The binder covers a surface of the haloacid dehalogenase from Planctobacterium marinum formed by two helical segments near the C-terminus, the loop between them, and the neighboring N-terminus.

The target sequence is: MLDKYKVVIFDWDGTIMDSISHIVQCVQQAAKSNALPVPDEQSVKNIIGLSLPEAFSTLYGKDKEADFEQFRENYKAQYIKDDDVNLPLFDYVDTLLTSLCEQNVKLSVATGKGRRGLDNAMHRSGLAEFFSYSRTSDEALSKPAPDMLLQTARYFNVHPNECIMIGDSIHDLNMANNAGMDSIGVSFGAHSKSILTEAKPLTILDCYSHALQWLK

The starting design, a 72-residue minibinder, is: QKEVKVEIDNEDPDYWEIKIDKDGETQTIVIAKSFSPERMEEIIKMLVSGFGLELVKFSFEDNKSLTIKLKA

Predicted structure:
């Protein structure tokens, strides 16, 4: 099934890297450090996948905009400090990436991370060589705007219907819908199956081992 | 012709879970209930072909029941 697409596009956090709990912790600590109301875990999960400015605006509204830059610096400092601990990959994701590459499928990332954050994560995980392209919140409009995906389709010189987005948040799946691309949700990241089905992905994976059987 | 064992879970209001047992291996397909029956059949046909299976029967009745039959 995935081998029928010319390009498979992944989110990173909650899709490739098992990082959702770490992100929740970093947001909560940055809120505490800035004397902002500390969001609960579900509130943070709802905004995972957005750019940091969009996430902040969603959590605190525009009347707190003056606090954003200090929040961002504290979030980045906490994230870098905790990044000394290697975050795990989701089971079978490296096998899936290998199998897709062996079938000449092009791989790309579309993430709410900044460029430096993604480059560091790719380097530490050893997965950088799988991906021919990527777009981050530094280079495109925030999800669910289709911008990241349309730039990706242009880069590979393919039509959106030759691409598929794999993501763990409704923001990923809505971005794909806005770009005219198919999508697959994963249940093991930020959003539940019930939330993800609102965006009508082709299906939702509970484990990447199920996707490997499509490629046999 | 051999048939594959299929169990369809209707417990969640938002999606079907289709559990497929082929040669002792279980696979799960999750399909949103908001798809039209025609689109749902098209998606299921595409996904099961990726498992090396053919959709040979599809029946849908008013969001109450979904029945499929597959063969290797």
């Amino acid at each position: 099934m995935l081998d029928k697409y010319k390009v498979v596009i992944f989110d990173w956090d909650g899709t490739i890297m098992d990082s959702i709990s770490h992100i929740v912790q970093c947001v909560q600590q940055a809120a505490k450090s800035n004397a902002l109301p500390v969001p609960d875990e579900q509130s943070v999960k709802n905004i995972i996948g957005l750019s940091l400015p969009e996430a902040f605006s969603t959590l605190y509204g525009k009347d707190k905009e003056a606090d954003f830059e200090q929040f961002r610096e504290n979030y980045k400092a906490q994230y870098i400090k905790d990044d000394d601990v290697n975050l795990p990959l989701f089971d079978y994701v490296d096998t899936l990436l290998t199998s897709l590459c062996e079938q000449n499928v092009k791989l790309s990332v579309a993430t709410g991370k900044g460029r430096r954050g993604l480059d560091n994560a790719m380097h530490r995980s050893g997965l950088a060589e799988f991906f021919s392209y990527s777009r981050t919140s530094d280079e495109a409009l925030s999800k669910p705007a289709p911008d990241m995906l349309l730039q990706t389709a242009r880069y590979f010189n393919v039509h959106p219907n030759e691409c598929i987005m794999i993501g763990d948040s409704i923001h990923d799946l809505n971005m794909a819908n806005n770009a005219g691309m198919d999508s697959i949700g994963v249940s093991f990241g930020a959003h539940s199956k019930s939330i993800l089905t609102e965006a009508k992905p082709l299906t939702i994976l509970d484990c990447y081992s199920h996707a490997l059987q499509w490629l046999k | 012709q051999k048939e594959v064992k299929v169990e369809i879970d209707n417990e969640d209001p938002d999606y079907w879970e289709i559990k497929i047992d082929k040669d002792g291996e279980t696979q799960t397909i999750v399909i949103a209930k908001s798809f039209s029956p025609e689109r749902m059949e098209e998606i299921i046909k595409m996904l099961v072909s990726g498992f090396g299976l053919e959709l040979v029967k599809f029946s849908f009745e008013d969001n109450k029941s979904l029945t499929i039959k597959l063969k290797a």

In this design, the second and third strands and nearby loops meet the target from Lys193 to Asp206, with the third strand also reaching Gln213. The binder's first helix lies against target Met1, Leu202, Thr203, Gln213 and Trp214. All structures and binding effects described here are computed estimates, untested by experiment. Each mutant is compared with the template, the best design up to that point, which is initially the starting design.

Following L47I, predicted affinity for the target decreases relative to the template. Leu47, in the binder's helix, rests against target Met1, Thr203 and Trp214. Isoleucine trades Trp214 for Leu202, and the binder sits differently, suggesting that a side chain branched close to the backbone fits less well here.

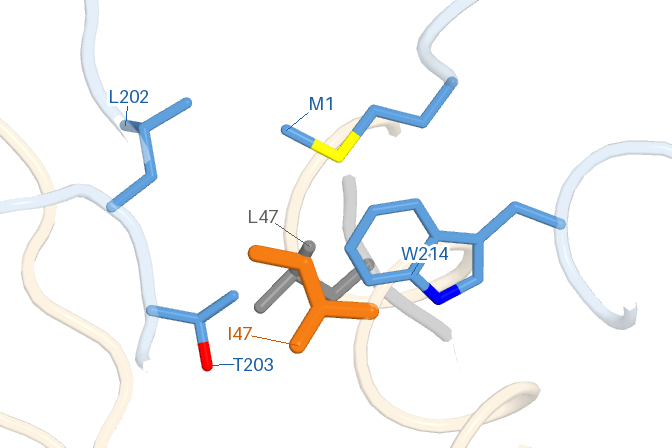
L47I beside target Met1, Leu202, Thr203 and Trp214, with the old side chain gray, the new one orange and target residues blue. The close-ups each come from a single predicted structure, whose polar contacts are dashed; the discussion ignores those that don't recur across predictions.

With Q27N/L47M, the binder is expected to bind much less avidly. Gln27, on the third strand, hydrogen-bonds to target Gln213, which the shorter asparagine may not reach, while methionine replaces the compact Leu47 with a more flexible chain. No reliable placement emerges, and neither mutation can be blamed alone.

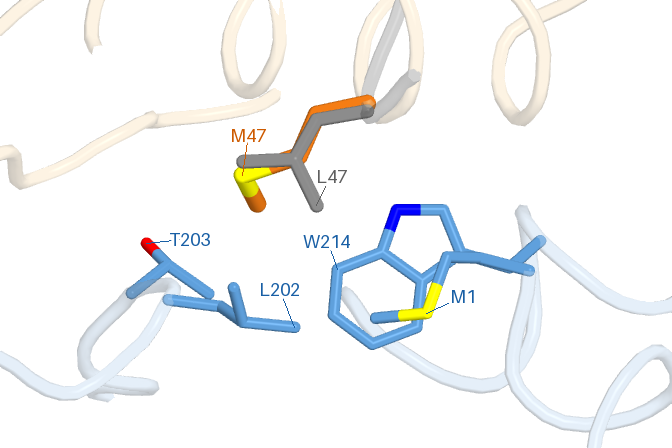
L47M superimposed on the template's pose, with target Met1, Leu202, Thr203 and Trp214.

S49D gives essentially no change in predicted binding. Serine and aspartate at this helical position both merely graze target Lys4. The opposite charges are probably too loosely associated to matter, and Ser49 stays.

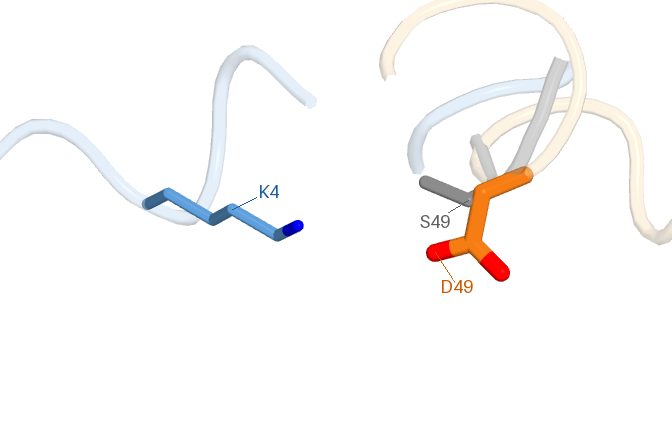
S49D beside target Lys4.

Under R39M, the modeled interface becomes far weaker. Binder Arg39, also helical, only brushes target Asp182 and Leu202, yet the methionine mutant cannot be positioned with confidence. Such marginal contacts hardly explain the loss, although the positive charge may be useful near Asp182.

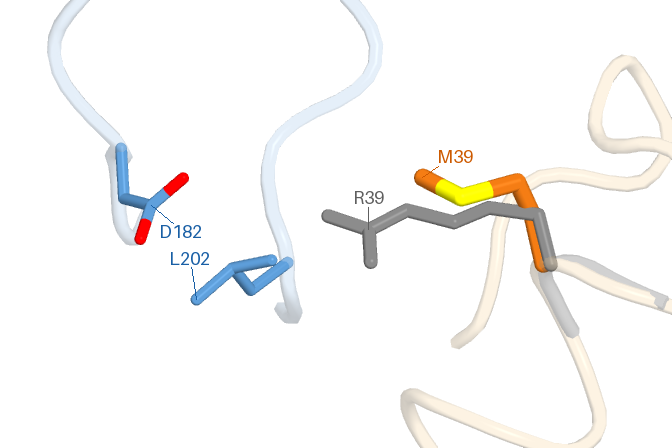
R39M superimposed on the template's pose, with target Asp182 and Leu202.

The calculations indicate that Q27Y strongly disfavors complex formation. Tyrosine still lies against target Gln213 but lacks the hydrogen bond made by Gln27. In this template, the ring apparently offers too little in exchange.

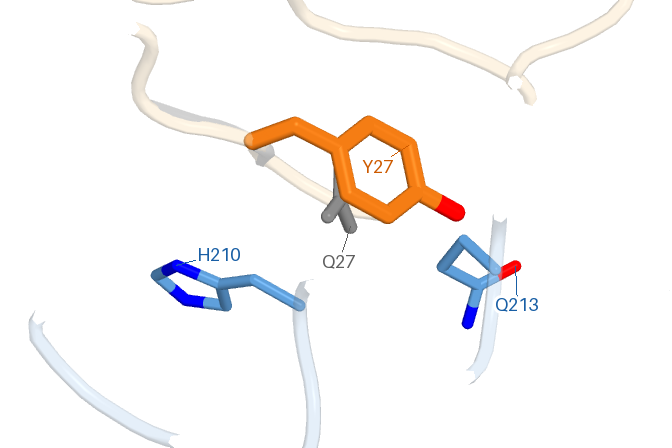
Q27Y with target His210 and Gln213.

The R39L mutant is predicted to leave the binder much less able to bind. Arginine's light contact with target Asp182 and Leu202 again gives way to an uncertain arrangement. Since leucine usually suits a helix, the loss of charge or polarity is a likelier cause than poor helix formation.

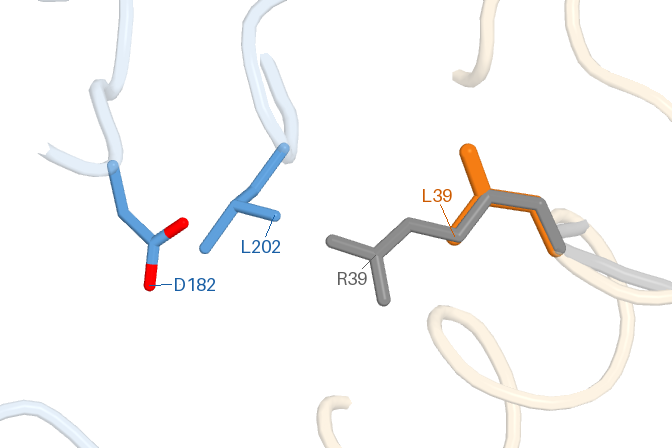
R39L superimposed on the template's pose, with target Asp182 and Leu202.

After G50M, computed affinity falls sharply. Gly50, in the binder's helix, skims target Met1, Gln213 and Trp214, and with methionine no dependable complex is found. The helix may approach too closely here to admit a long side chain.

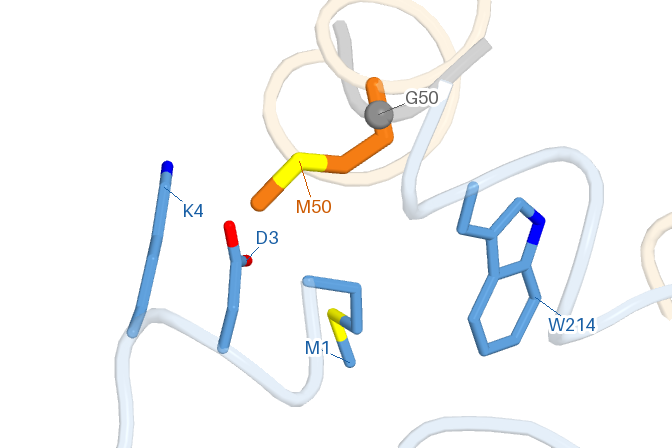
G50M with target Met1, Asp3, Lys4 and Trp214.

With M46K/L47M, the models suggest much less avid binding. Binder Met46 covers target Met1 and Leu202, next to the contacts of Leu47, and the mutant has no well-defined position. Lysine brings charge to a nonpolar patch, but L47M, also present in the earlier double mutant, could equally be responsible.

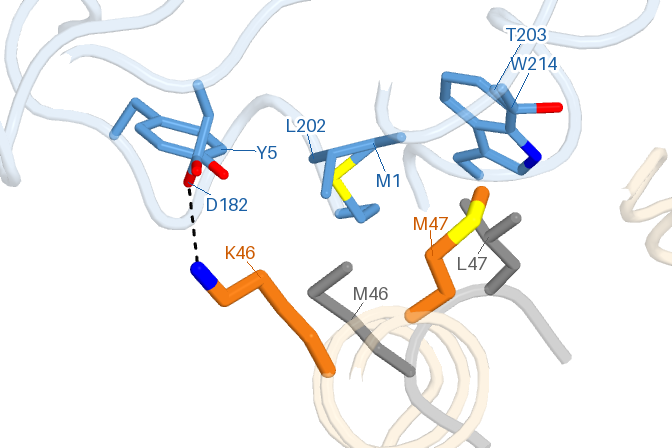
M46K/L47M with target Met1, Tyr5, Asp182, Leu202, Thr203 and Trp214.

I43T yields a far worse binder by prediction. Ile43 presses against target Leu202 from the helix, whereas threonine holds no consistent contact and the binder shifts. The smaller, more polar side chain presumably cannot sustain this hydrophobic pairing.

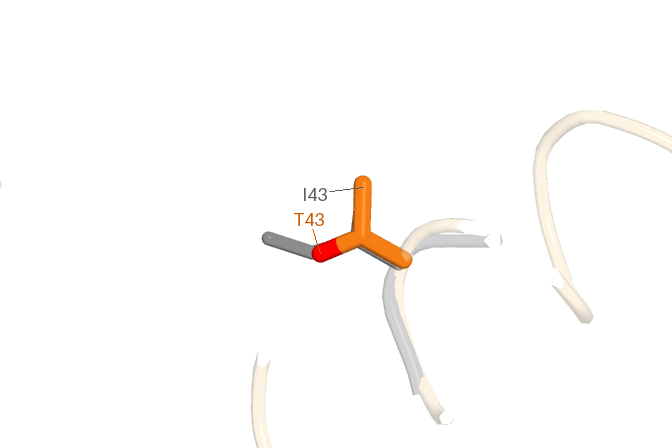
I43T, with the template superimposed on the mutant's pose and no target residue near enough to draw.

Under F35W, the interface is expected to weaken greatly. Phe35, in a binder loop, lies along target Lys200, whose long hydrocarbon stem can support an aromatic ring. Tryptophan meets Leu202 instead, in an altered binding arrangement, perhaps because the larger ring does not fit the original space.

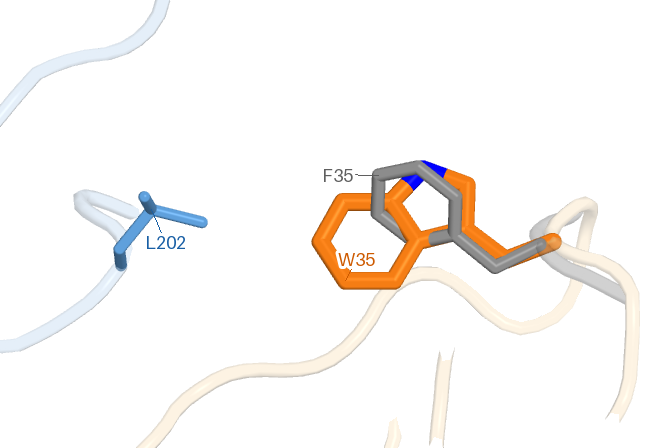
F35W beside target Leu202, with the template superimposed on the mutant's pose.

According to the calculations, E17K heavily disfavors the complex. Glu17, on the second strand, forms a salt bridge with target Lys193, although it also lies near the like-charged Asp206. The lysine mutant finds no convincing placement, implying that the attraction to Lys193 outweighs any repulsion from Asp206.

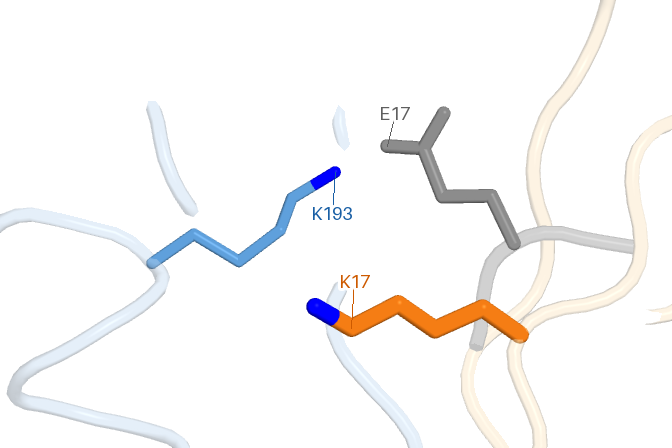
E17K beside target Lys193.

The D14T/F51L mutant is predicted to be better able to bind. In a binder loop, Asp14 hydrogen-bonds to target Ser194, while Thr14 bonds to Thr197, a turn further along the same helix. Phe51 contacts target Gln213 and Trp214, and the smaller leucine retains only Gln213 in this model. The new bond or an easier fit could account for the gain, but the two are not separated. This mutant becomes the template.

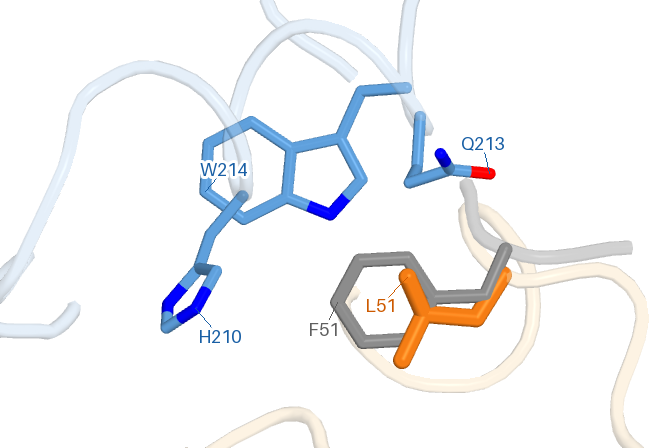
F51L with target His210, Gln213 and Trp214.

Following Q27F, predicted affinity increases over the new template. Here Gln27 rests against target His210 and no longer bonds to Gln213. Phenylalanine keeps His210 and adds Trp214, both rings that suit an aromatic partner, and binder Leu47 gains a backbone hydrogen bond to Trp214. The contrast with Q27Y may reflect tyrosine's hydroxyl or the changed template, in which glutamine has no such bond to Gln213 to lose. Q27F is carried forward.

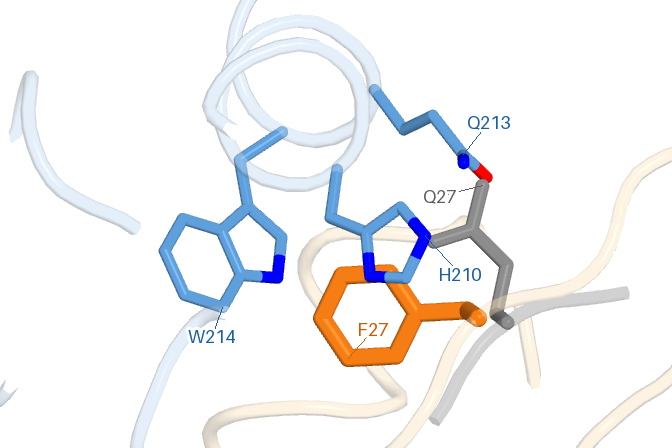
Q27F with target His210, Gln213 and Trp214.

With D62G, the binder is expected to bind less avidly. Neither residue at this loop position makes lasting contact with the target, so the interface offers no explanation. Glycine may loosen the binder's own fold, and Asp62 is retained.

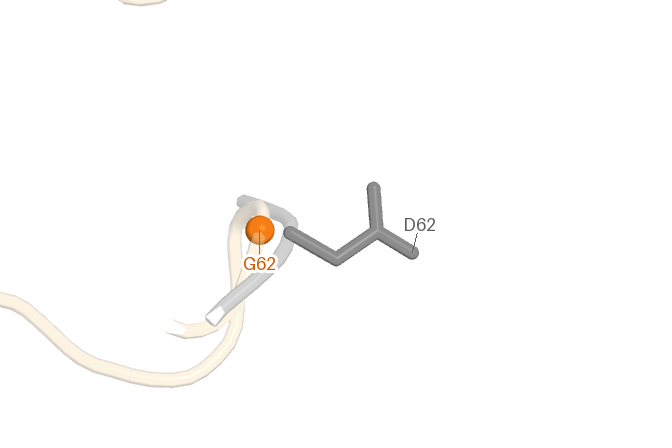
D62G, with no target residue near enough to draw.

T26P gives a better binder in the models. Threonine and proline at this third-strand position both make a backbone hydrogen bond to target Gln213, and the adjacent binder Glu25 now settles against Gln213 too. Proline restricts the backbone and may hold this segment in a favorable shape. The mutation joins the template.

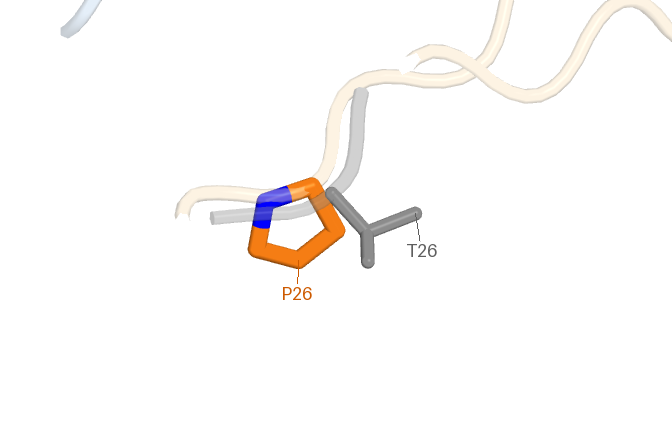
T26P, with no target residue near enough to draw.

Under E17Y/S34D, the computed interface becomes much weaker, and the binder's position is unresolved. Tyrosine cannot reproduce the salt bridge from Glu17 to target Lys193, while aspartate replaces a loop serine that only just reaches target Lys200. Loss of the salt bridge would agree with E17K, though a contribution from S34D cannot be excluded.

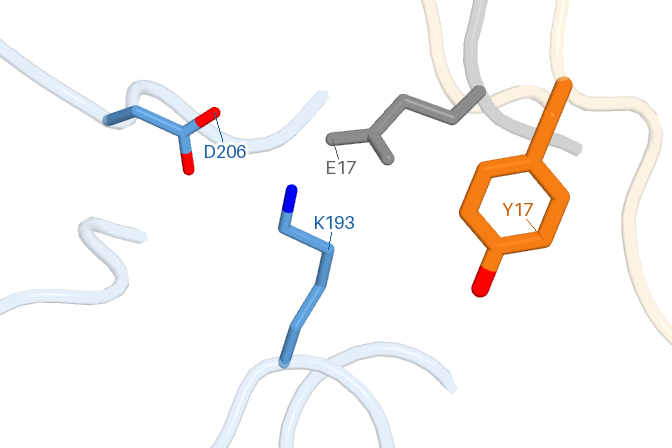
E17Y with target Lys193 and Asp206.

The calculations find R39K roughly neutral toward complex formation, and the template is unchanged. Arg39 here only grazes target Leu202, and lysine makes no persistent contact. Together with the methionine and leucine mutants of the starting design, this suggests that charge or polarity matters more than direct contact, possibly through longer-range attraction or the binder's own stability.

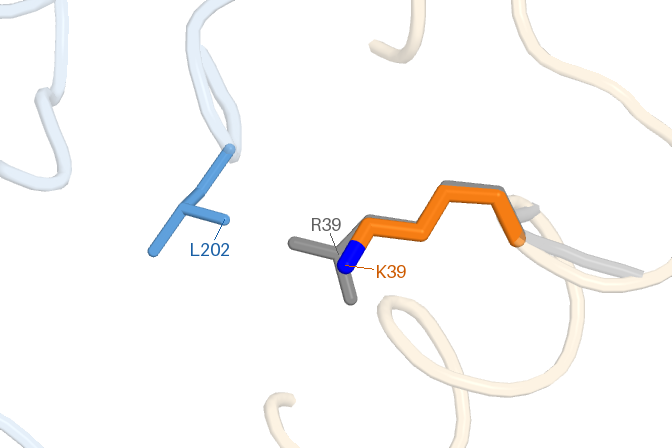
R39K beside target Leu202.

The best design overall carries D14T/T26P/Q27F/F51L and is predicted to bind far better than the starting design. In its confidently modeled interface, Glu25 also forms a salt bridge with target Lys216, and Leu51 touches Trp214 as well as Gln213.

Its sequence is: QKEVKVEIDNEDPTYWEIKIDKDGEPFTIVIAKSFSPERMEEIIKMLVSGLGLELVKFSFEDNKSLTIKLKA

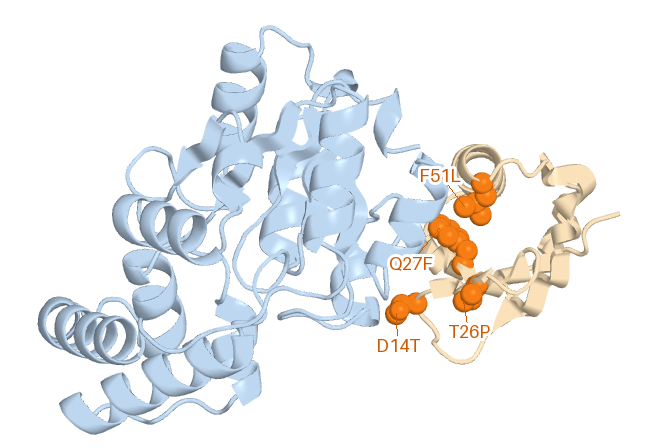
The final complex, with the target pale blue, the binder pale orange and the side chains that differ from the start as orange spheres.

The predictions favor a binder that covers target Met1, Leu202 and Trp214 with well-fitted nonpolar side chains, chiefly Ile43 and Leu47, with Met46 alongside. They favor Phe35 against target Lys200, an acidic residue at position 17 opposite Lys193, and, in the presence of Thr14 and Leu51, phenylalanine at position 27 against His210 and Trp214. The third strand supplies backbone hydrogen bonds, from Val30 to target Thr203 and from position 26 to Gln213, with proline preferred to threonine there. Binder Tyr15 and Ala32 also contact the target helix bearing Thr197, though neither is varied.

The models argue against reversing the charge at position 17, enlarging Phe35 or Gly50, and placing threonine at 43 or isoleucine at 47. They also favor keeping a basic residue rather than a nonpolar one at 39, and aspartate rather than glycine at 62, although these positions make little or no contact with the target.